# Mutational analysis of a minibinder against a SocA-like Panacea domain

A phenylalanine near the target's C-terminus stood out in the binding site, because side chains from both the first and third helices of the binder converged on it. The target was an antitoxin SocA-like Panacea domain-containing protein from Campylobacterales, and its partner was a 68-residue minibinder. All structures and outcomes were predicted by computation, and none was measured in the laboratory.

Target sequence: MKAENVAKHIINYCLSINNPISNLQLQKILYFIDIYYLIRTNKRLIEDENFKAWDYGPVIENVYKKYSFFASNPINIYQNFTEEFNENIKGELYGYIDKLSKMYPSVLVEKSHELGSPWDKTKRYEIILPELLEEYASNFRK

Starting binder sequence: MRTIKELEDAILELSRPVLEGRDYTPEEQAEMDRLIEELKEERRRLGASGIMSVAVSFVIFLYKLKYH

In silico complex, binder last:
Amino acid sequence: MKAENVAKHIINYCLSINNPISNLQLQKILYFIDIYYLIRTNKRLIEDENFKAWDYGPVIENVYKKYSFFASNPINIYQNFTEEFNENIKGELYGYIDKLSKMYPSVLVEKSHELGSPWDKTKRYEIILPELLEEYASNFRK
Amino acid sequence: MRTIKELEDAILELSRPVLEGRDYTPEEQAEMDRLIEELKEERRRLGASGIMSVAVSFVIFLYKLKYH
């Protein structure tokens, strides 16, 4: 699925539960659910873009730019999207989106910075290689 | 009784519901809670030398998000 479309689903879900999120929260949620999806399915949810290792954690640059108008404020406008999550995993994805959206942004950032994480292994402002995400996810499949 | 490595391996073994996309049974939840607490205690006892695997840390993160 396209990163922009995944982002729209996250934004709309959070609005629907009266918990609109900031661009910073959006980027962290994208990262964690992409990893969850990779663990669960052996494929990335986000197929068209890579994260970059910014100072406050992983960012998909084009998605960040799209919502930069909001600055640090909640993204409080419903988005139009064309494709829904796979029915087999949709419940779990929205379940994690729900819980992640209720965490303090600083906690999300701190978790994304964890020693040995894909972000931590990436030089600042460079692309977090898909191979690092795959390596990280492979540790769950023994 | 168990080492950090043994506790981490047990937690990873009990990550199967995440991989299968199913809920933890009450017995699995009780066991996971026990393992997490035991790991926490052993890491405290050992201080900084008890470094946690990033995979284990992420499993615990996902588990606590769902069942905390």
């Amino acid at each position: 699925m396209k990163a922009e479309n995944v982002a729209k689903h996250i934004i709309n879900y959070c609005l629907s539960i009266n918990n609109p999120i900031s661009n910073l929260q959006l980027q962290k949620i994208l990262y964690f659910i992409d990893i969850y999806y990779l663990i669960r399915t052996n494929k990335r949810l986000i197929e068209d873009e890579n994260f970059k290792a910014w100072d406050y954690g992983p960012v998909i640059e084009n998605v960040y730019k799209k919502y930069s108008f909001f600055a640090s404020n909640p993204i409080n406008i419903y988005q139009n999207f064309t494709e829904e999550f796979n029915e087999n995993i949709k419940g779990e994805l929205y379940g994690y989106i729900d819980k992640l959206s209720k965490m303090y942004p600083s906690v999300l950032v701190e978790k994304s910075h964890e020693l040995g994480s894909p972000w931590d292994k990436t030089k600042r402002y460079e692309i977090i290689l898909p191979e690092l995400l795959e390596e990280y996810a492979s540790n769950f499949r023994k | 009784m168990r080492t950090i490595k043994e506790l981490e391996d047990a937690i990873l073994e009990l990550s199967r519901p995440v991989l299968e996309g199913r809920d933890y049974t009450p017995e699995e939840q009780a066991e996971m809670d026990r393992l997490i607490e035991e790991l926490k205690e052993e890491r405290r006892r050992l201080g900084a030398s008890g470094i946690m695997s990033v995979a284990v840390s992420f499993v615990i993160f996902l588990y606590k998000l769902k069942y905390h």

That phenylalanine, target Phe140, initially contacted binder Leu19 in helix 1 and Ala55, Phe58 and Val59 in helix 3. Further along helix 3, binder Phe61, Leu62 and Leu65 together covered a surface including target Tyr96, Leu100 and Met103. Each round mutated the working design, meaning the best binder so far, and was judged against it.

## 1. p.Leu12Met and p.Ile51Arg

Binder Leu12, in helix 1, grazed target Asn139, while the loop residue Ile51 had no stable contact. The double mutant outperformed the start in silico and became the working design. Met12 rested on target Phe140, and Arg51 brushed Leu115. Binder Leu19 gained a backbone hydrogen bond with target Arg40, and binder Val54 reached target Glu114 and Ser117. Longer, flexible side chains may have extended the interface, although neither mutation was tested alone.

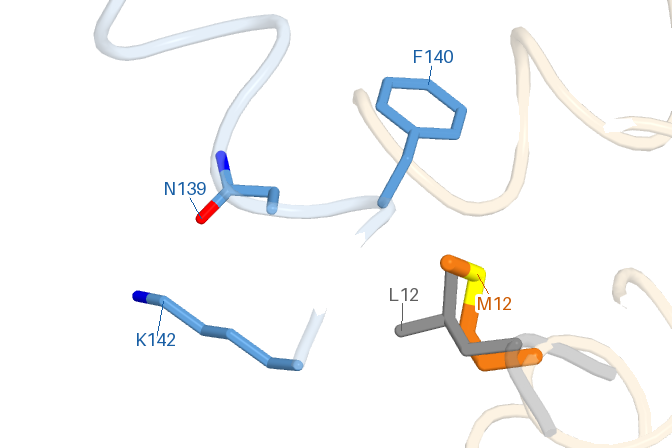
The p.Leu12Met site, with the old side chain in gray, the new one in orange, and target Asn139, Phe140 and Lys142 in blue. The close-ups each come from a single predicted structure, whose polar contacts are dashed; a bond that most other predictions lack is treated as absent in the text.

## 2. p.Arg22Ala

Arg22, in a binder loop, made only glancing contact with target Glu92. Alanine left predicted affinity about the same and was not kept. It had no persistent contact, suggesting a peripheral position. Binder Leu62 gained packing with target Tyr36, while the Met12 packing and Leu19 hydrogen bond from round 1 disappeared.

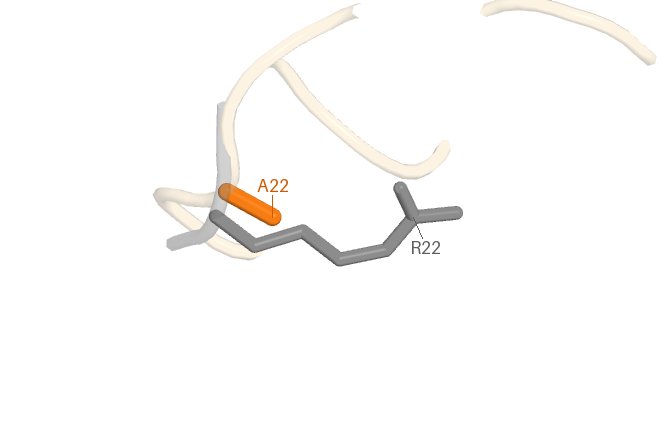
The p.Arg22Ala site, with no target residue near enough to be drawn.

## 3. p.Phe58Val and p.Val59Leu

In helix 3, Phe58 lay among target Phe32, Ile35, Ile39, Tyr136 and Phe140, and binder Val59 touched Phe140. The pair was expected to reduce affinity greatly and was discarded. Leu59 preserved its contact, but Val58 reached only target Tyr136 and Phe140, and binder Met12 and Val54 also lost packing. Valine probably left the hydrophobic pocket underfilled, though Leu59 may have contributed.

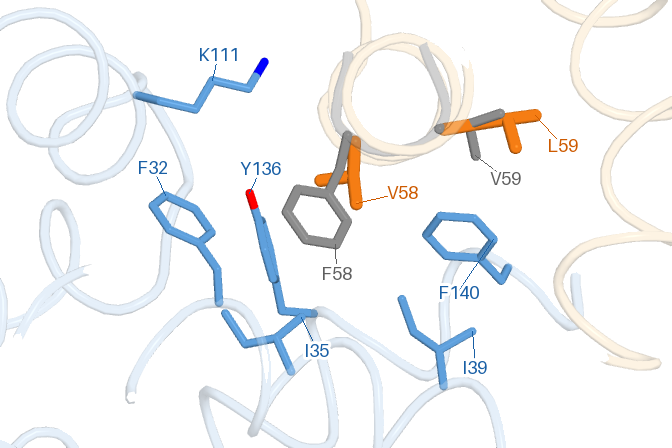
Mutations p.Phe58Val and p.Val59Leu beside target Phe32, Ile35, Ile39, Tyr136 and Phe140.

## 4. p.Leu19Phe and p.Phe58Val

Binder Leu19 leaned on target Phe140 and shared a backbone hydrogen bond with Arg40, while binder Phe58 filled its pocket. This variant underperformed severely in silico and was dropped. It could not be placed reliably on the target. The recurrence of Val58 cast suspicion on the missing ring, without excluding crowding by Phe19.

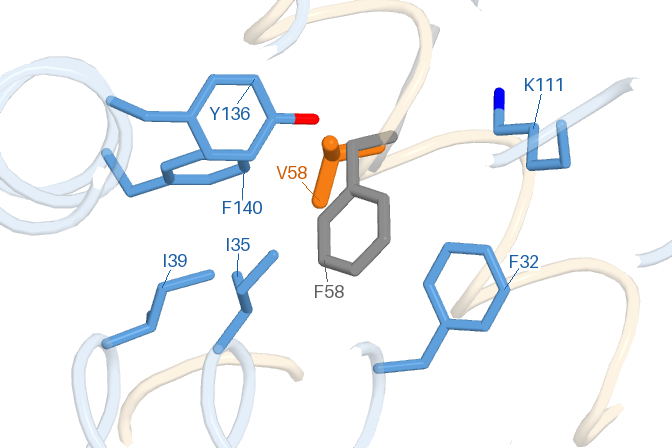
Mutation p.Phe58Val, overlaid on the earlier design's pose, with target Phe32, Ile35, Ile39, Tyr136 and Phe140.

## 5. p.Val54Lys and p.Phe58Tyr

Val54, in helix 3, nestled against target Glu114, Gly116, Ser117 and Tyr136, one turn from binder Phe58 in its pocket. A large predicted reduction in affinity ruled out the pair. No dependable binding arrangement emerged. Tyrosine may have brought a hydroxyl into nonpolar surroundings, or lysine may have fitted poorly where a compact side chain had sat.

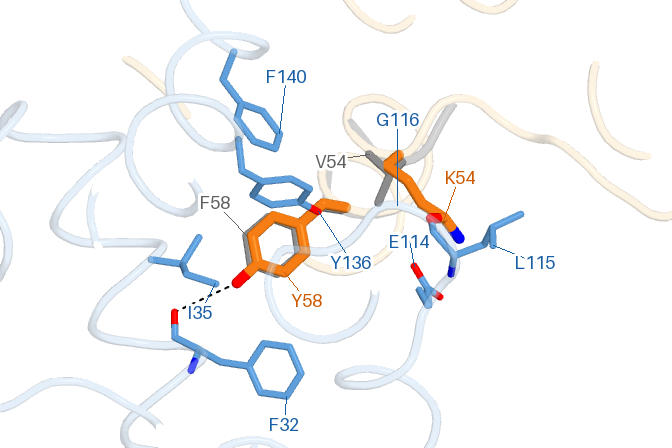
Mutations p.Val54Lys and p.Phe58Tyr with target Phe32, Ile35, Glu114, Gly116, Tyr136 and Phe140.

## 6. p.Phe61Glu

Phe61, in helix 3, contacted target Phe32, Leu100, Met103 and Lys111. Glutamate was expected to reduce affinity sharply and was rejected. The binder's placement became uncertain. Exchanging an aromatic ring for a carboxylate probably sacrificed hydrophobic packing that the nearby lysine's charge could not repay.

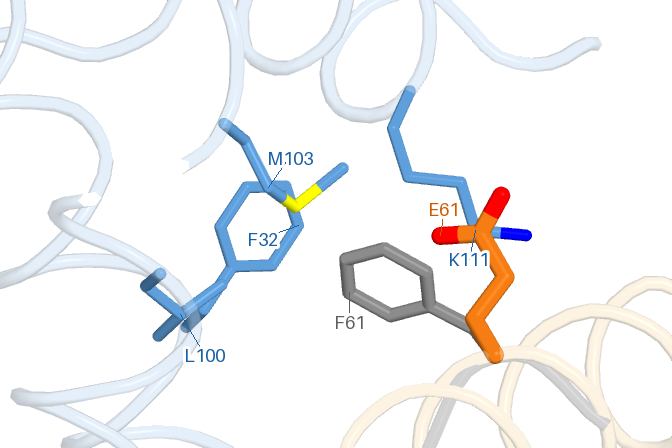
Mutation p.Phe61Glu, superimposed on the earlier pose, with target Phe32, Leu100, Met103 and Lys111.

## 7. p.Ala55Gly and p.Lys66Val

Within helix 3, Ala55 sat against target Asn139 and Phe140, and binder Lys66 skimmed target Tyr96. In silico, the variant underperformed by a wide margin and was set aside. Val66 packed against Tyr96, but Gly55 scarcely reached Phe140, and binder Leu19 and Ser57 lost their backbone hydrogen bonds with the target. Both substitutions lower helix propensity, so either could have loosened helix 3.

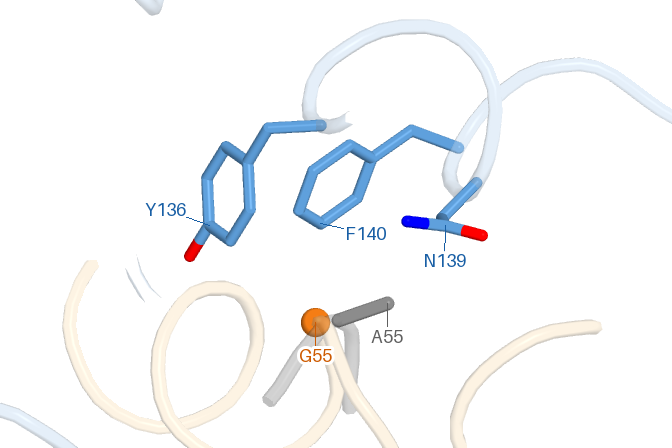
Mutation p.Ala55Gly beside target Tyr136, Asn139 and Phe140.

## 8. p.Leu65Ala and p.Lys66Gly

Late in helix 3, Leu65 covered target Tyr96, Lys99, Leu100 and Met103, while binder Lys66 lightly touched Tyr96. Shortening both was expected to reduce affinity substantially, so the working design stood. Ala65 merely brushed target Lys99 and Met103, and Gly66 only Lys99. New backbone hydrogen bonds from helix 1 to target Tyr36 and Tyr96 apparently could not offset lost packing or a more flexible helix.

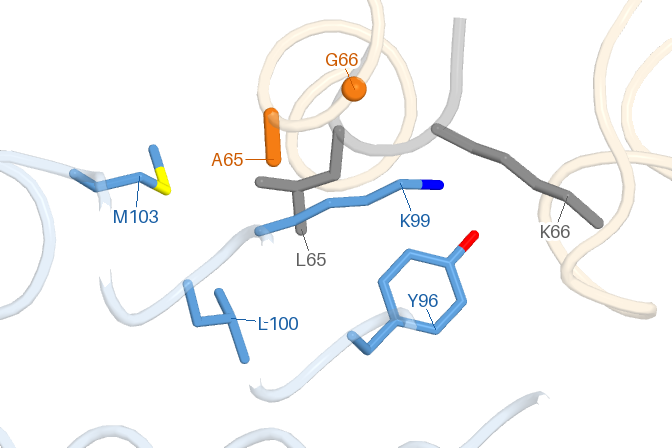
Mutations p.Leu65Ala and p.Lys66Gly facing target Tyr96, Lys99, Leu100 and Met103.

## 9. p.Ala55Asn and p.Leu65Arg

Binder Ala55 adjoined target Asn139 and Phe140, and binder Leu65 occupied the patch around target Leu100. The combination markedly underperformed in silico and was not retained. No trustworthy pose was available to explain this. Either polar side chain might have been costly to bury against nonpolar groups.

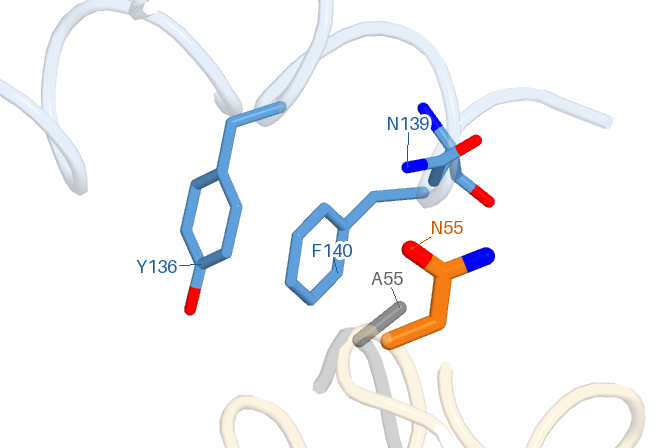
Mutation p.Ala55Asn, laid onto the earlier pose, with target Tyr136, Asn139 and Phe140.

## 10. p.Phe61Val

The ring of binder Phe61 spanned target Phe32, Leu100, Met103 and Lys111. Predicted affinity was heavily reduced with valine, which was discarded. The complex had no well-defined arrangement. Together with round 6, this suggested that hydrophobicity alone was insufficient and that the ring's size or shape mattered.

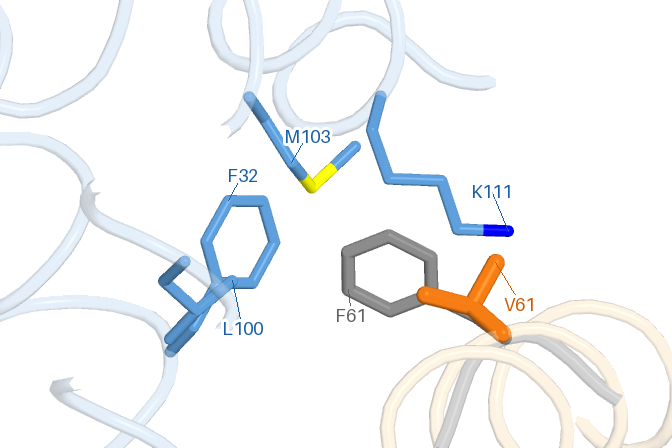
Mutation p.Phe61Val, placed on the earlier pose, among target Phe32, Leu100, Met103 and Lys111.

## 11. p.Ala55Thr

Binder Ala55 offered only a methyl side chain to target Asn139 and Phe140. Threonine was expected to enhance affinity and entered the working design. It touched the same residues, so the contacts did not explain the gain. A little more bulk may have improved the fit, whereas glycine offered none and asparagine a larger polar group.

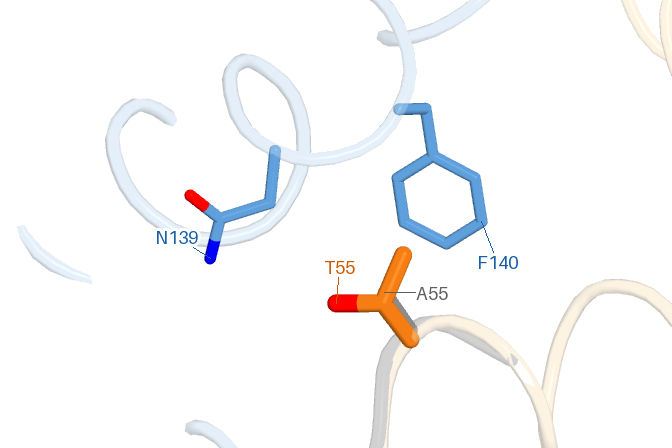
Mutation p.Ala55Thr next to target Asn139 and Phe140.

## 12. p.Val18Leu and p.Ser57Asn

Val18, in helix 1, grazed target Tyr36, Arg40 and Tyr96, while Ser57, in helix 3, hydrogen-bonded to target Lys111 and Glu114. The variant roughly matched the working design in silico and was not adopted. Leu18 remained marginal. Asn57 still bonded to Glu114 and kept the backbone bond with Lys111, but lost the other bond to that lysine. New backbone bonds from binder Leu62 and Leu65 to target Tyr96 and Lys99, respectively, may have compensated.

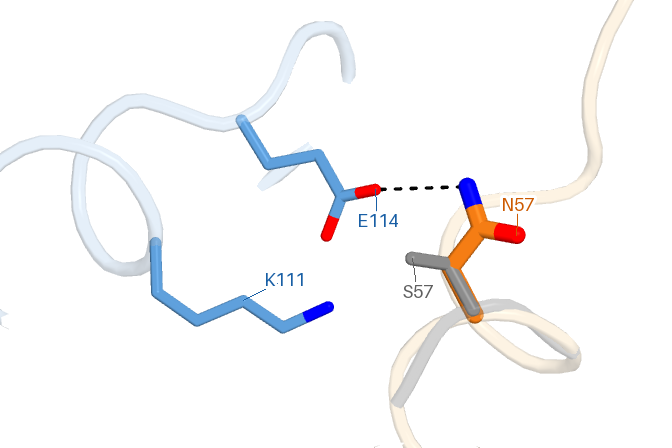
Mutation p.Ser57Asn with target Lys111 and Glu114.

## 13. p.Val54Gln and p.Ser57Gln

Binder Val54 met target Tyr136 and the loop around Gly116, where binder Ser57 bonded to target Lys111 and Glu114. The two glutamines were expected to reduce affinity and were dropped. Gln54 packed only against Gly116, and Gln57 lost the hydrogen bonds, just brushing Glu114. One or both were probably too long to sit closely against this loop.

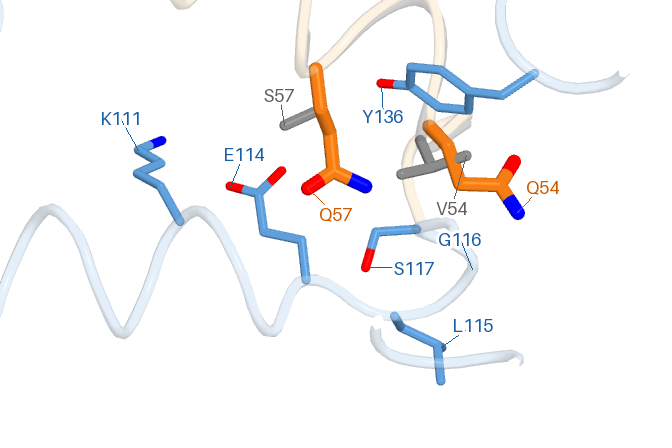
Mutations p.Val54Gln and p.Ser57Gln near target Lys111, Glu114, Gly116, Ser117 and Tyr136.

## 14. p.Leu65Pro

Binder Leu65 now rested on target Tyr96, Lys99 and Leu100. Proline underperformed drastically in silico and was rejected. It contacted target Lys99 and Met103 but neither Tyr96 nor Leu100. Besides having less reach, proline lacks the amide hydrogen used in helical bonding and may have distorted helix 3.

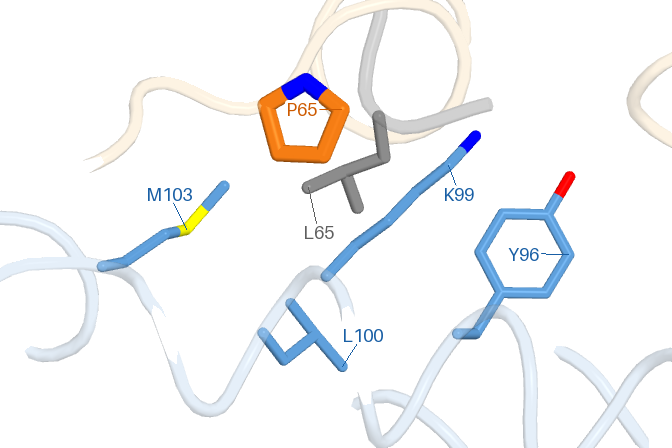
Mutation p.Leu65Pro opposite target Tyr96, Lys99, Leu100 and Met103.

## 15. p.Lys66Phe

Binder Lys66 only just reached target Tyr96. Phenylalanine was expected to reduce affinity, so lysine stayed. The ring packed against target Gly95, Tyr96 and Lys99, and binder Leu65 regained target Met103. These added contacts did not explain the decline, although an edge position might suit a well-solvated side chain.

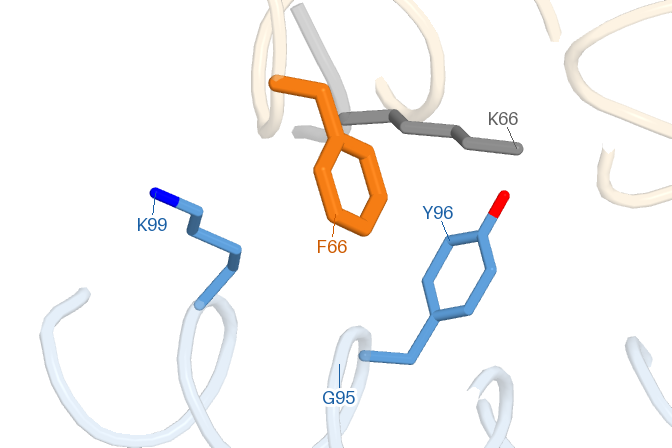
Mutation p.Lys66Phe alongside target Gly95, Tyr96 and Lys99.

## 16. p.Val18Leu and p.Glu20Gln

In helix 1, Val18 lightly touched target Tyr36, Arg40 and Tyr96, and binder Glu20 grazed Arg40. The pair outperformed the working design in silico and was carried forward. Leu18 kept the same faint contacts, while binder Gln20 and Leu65 formed backbone hydrogen bonds with target Arg40 and Lys99, respectively. Leu18 had appeared without net benefit in round 12, hinting at a role for Gln20, but neither mutation was isolated.

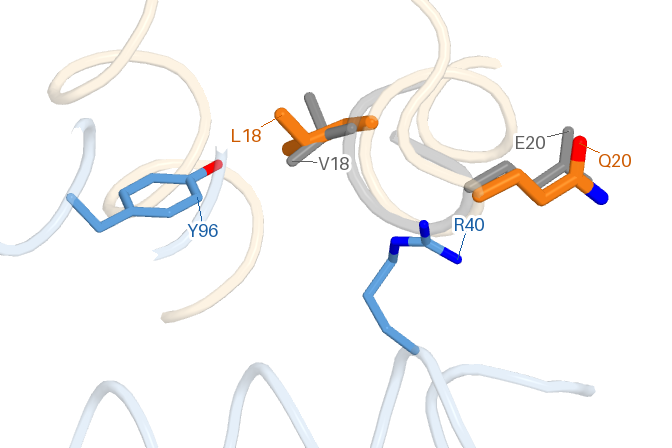
Mutations p.Val18Leu and p.Glu20Gln with target Arg40 and Tyr96.

## 17. p.Val54Ile and p.Ser57Tyr

Binder Val54 contacted target Glu114, Gly116, Ser117 and Tyr136, and binder Ser57 bonded to target Lys111 and Glu114. Enlarging both was expected to reduce affinity greatly, and neither change was kept. Tyr57 packed against and hydrogen-bonded to both partners but lost the backbone bond, while Ile54 lost Gly116 and Ser117. Binder Met12 and Leu65 also lost interactions, suggesting that the added bulk had shifted the binder.

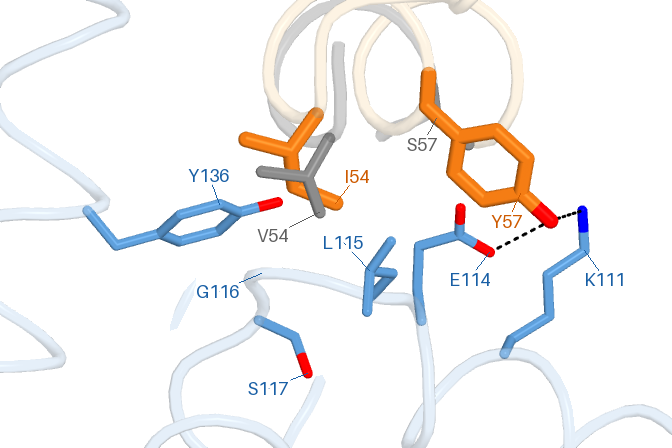
Mutations p.Val54Ile and p.Ser57Tyr beside target Lys111, Glu114, Gly116, Ser117 and Tyr136.

## The final design and the target's preferences

The best design came from round 16 and carried p.Leu12Met, p.Val18Leu, p.Glu20Gln, p.Ile51Arg and p.Ala55Thr. It far outperformed the start in silico, with a confidently predicted interface.

Final binder sequence: MRTIKELEDAIMELSRPLLQGRDYTPEEQAEMDRLIEELKEERRRLGASGRMSVTVSFVIFLYKLKYH

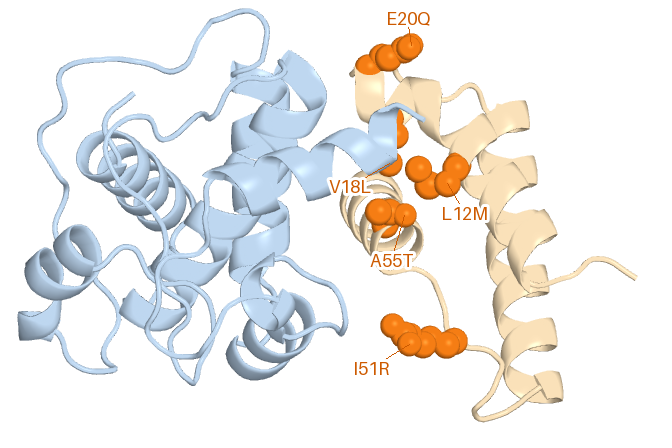
The final complex, with the target in pale blue, the binder in pale orange and side chains differing from the start as orange spheres.

The predictions favored a hydrophobic face on binder helix 3: phenylalanine at 58 in the pocket between target Phe32 and Phe140, phenylalanine at 61 against target Leu100 and Met103, and leucine at 65 beside target Tyr96. Single mutations supported positions 61 and 65, whereas the evidence for 58 came from pairs.

Around this core, they favored compact binder residues: valine at 54 against the target loop, threonine at 55 against target Phe140, and a small hydrogen-bonding residue at 57, serine or possibly asparagine. At the rim, binder Met12 with Arg51, and Leu18 with Gln20, were favored as pairs.

The predictions disfavored shrinking or charging the hydrophobic anchors, and variants with glycine or proline in helix 3, bulkier residues at both 54 and 57, or phenylalanine at 66. Added contacts alone did not guarantee higher predicted affinity.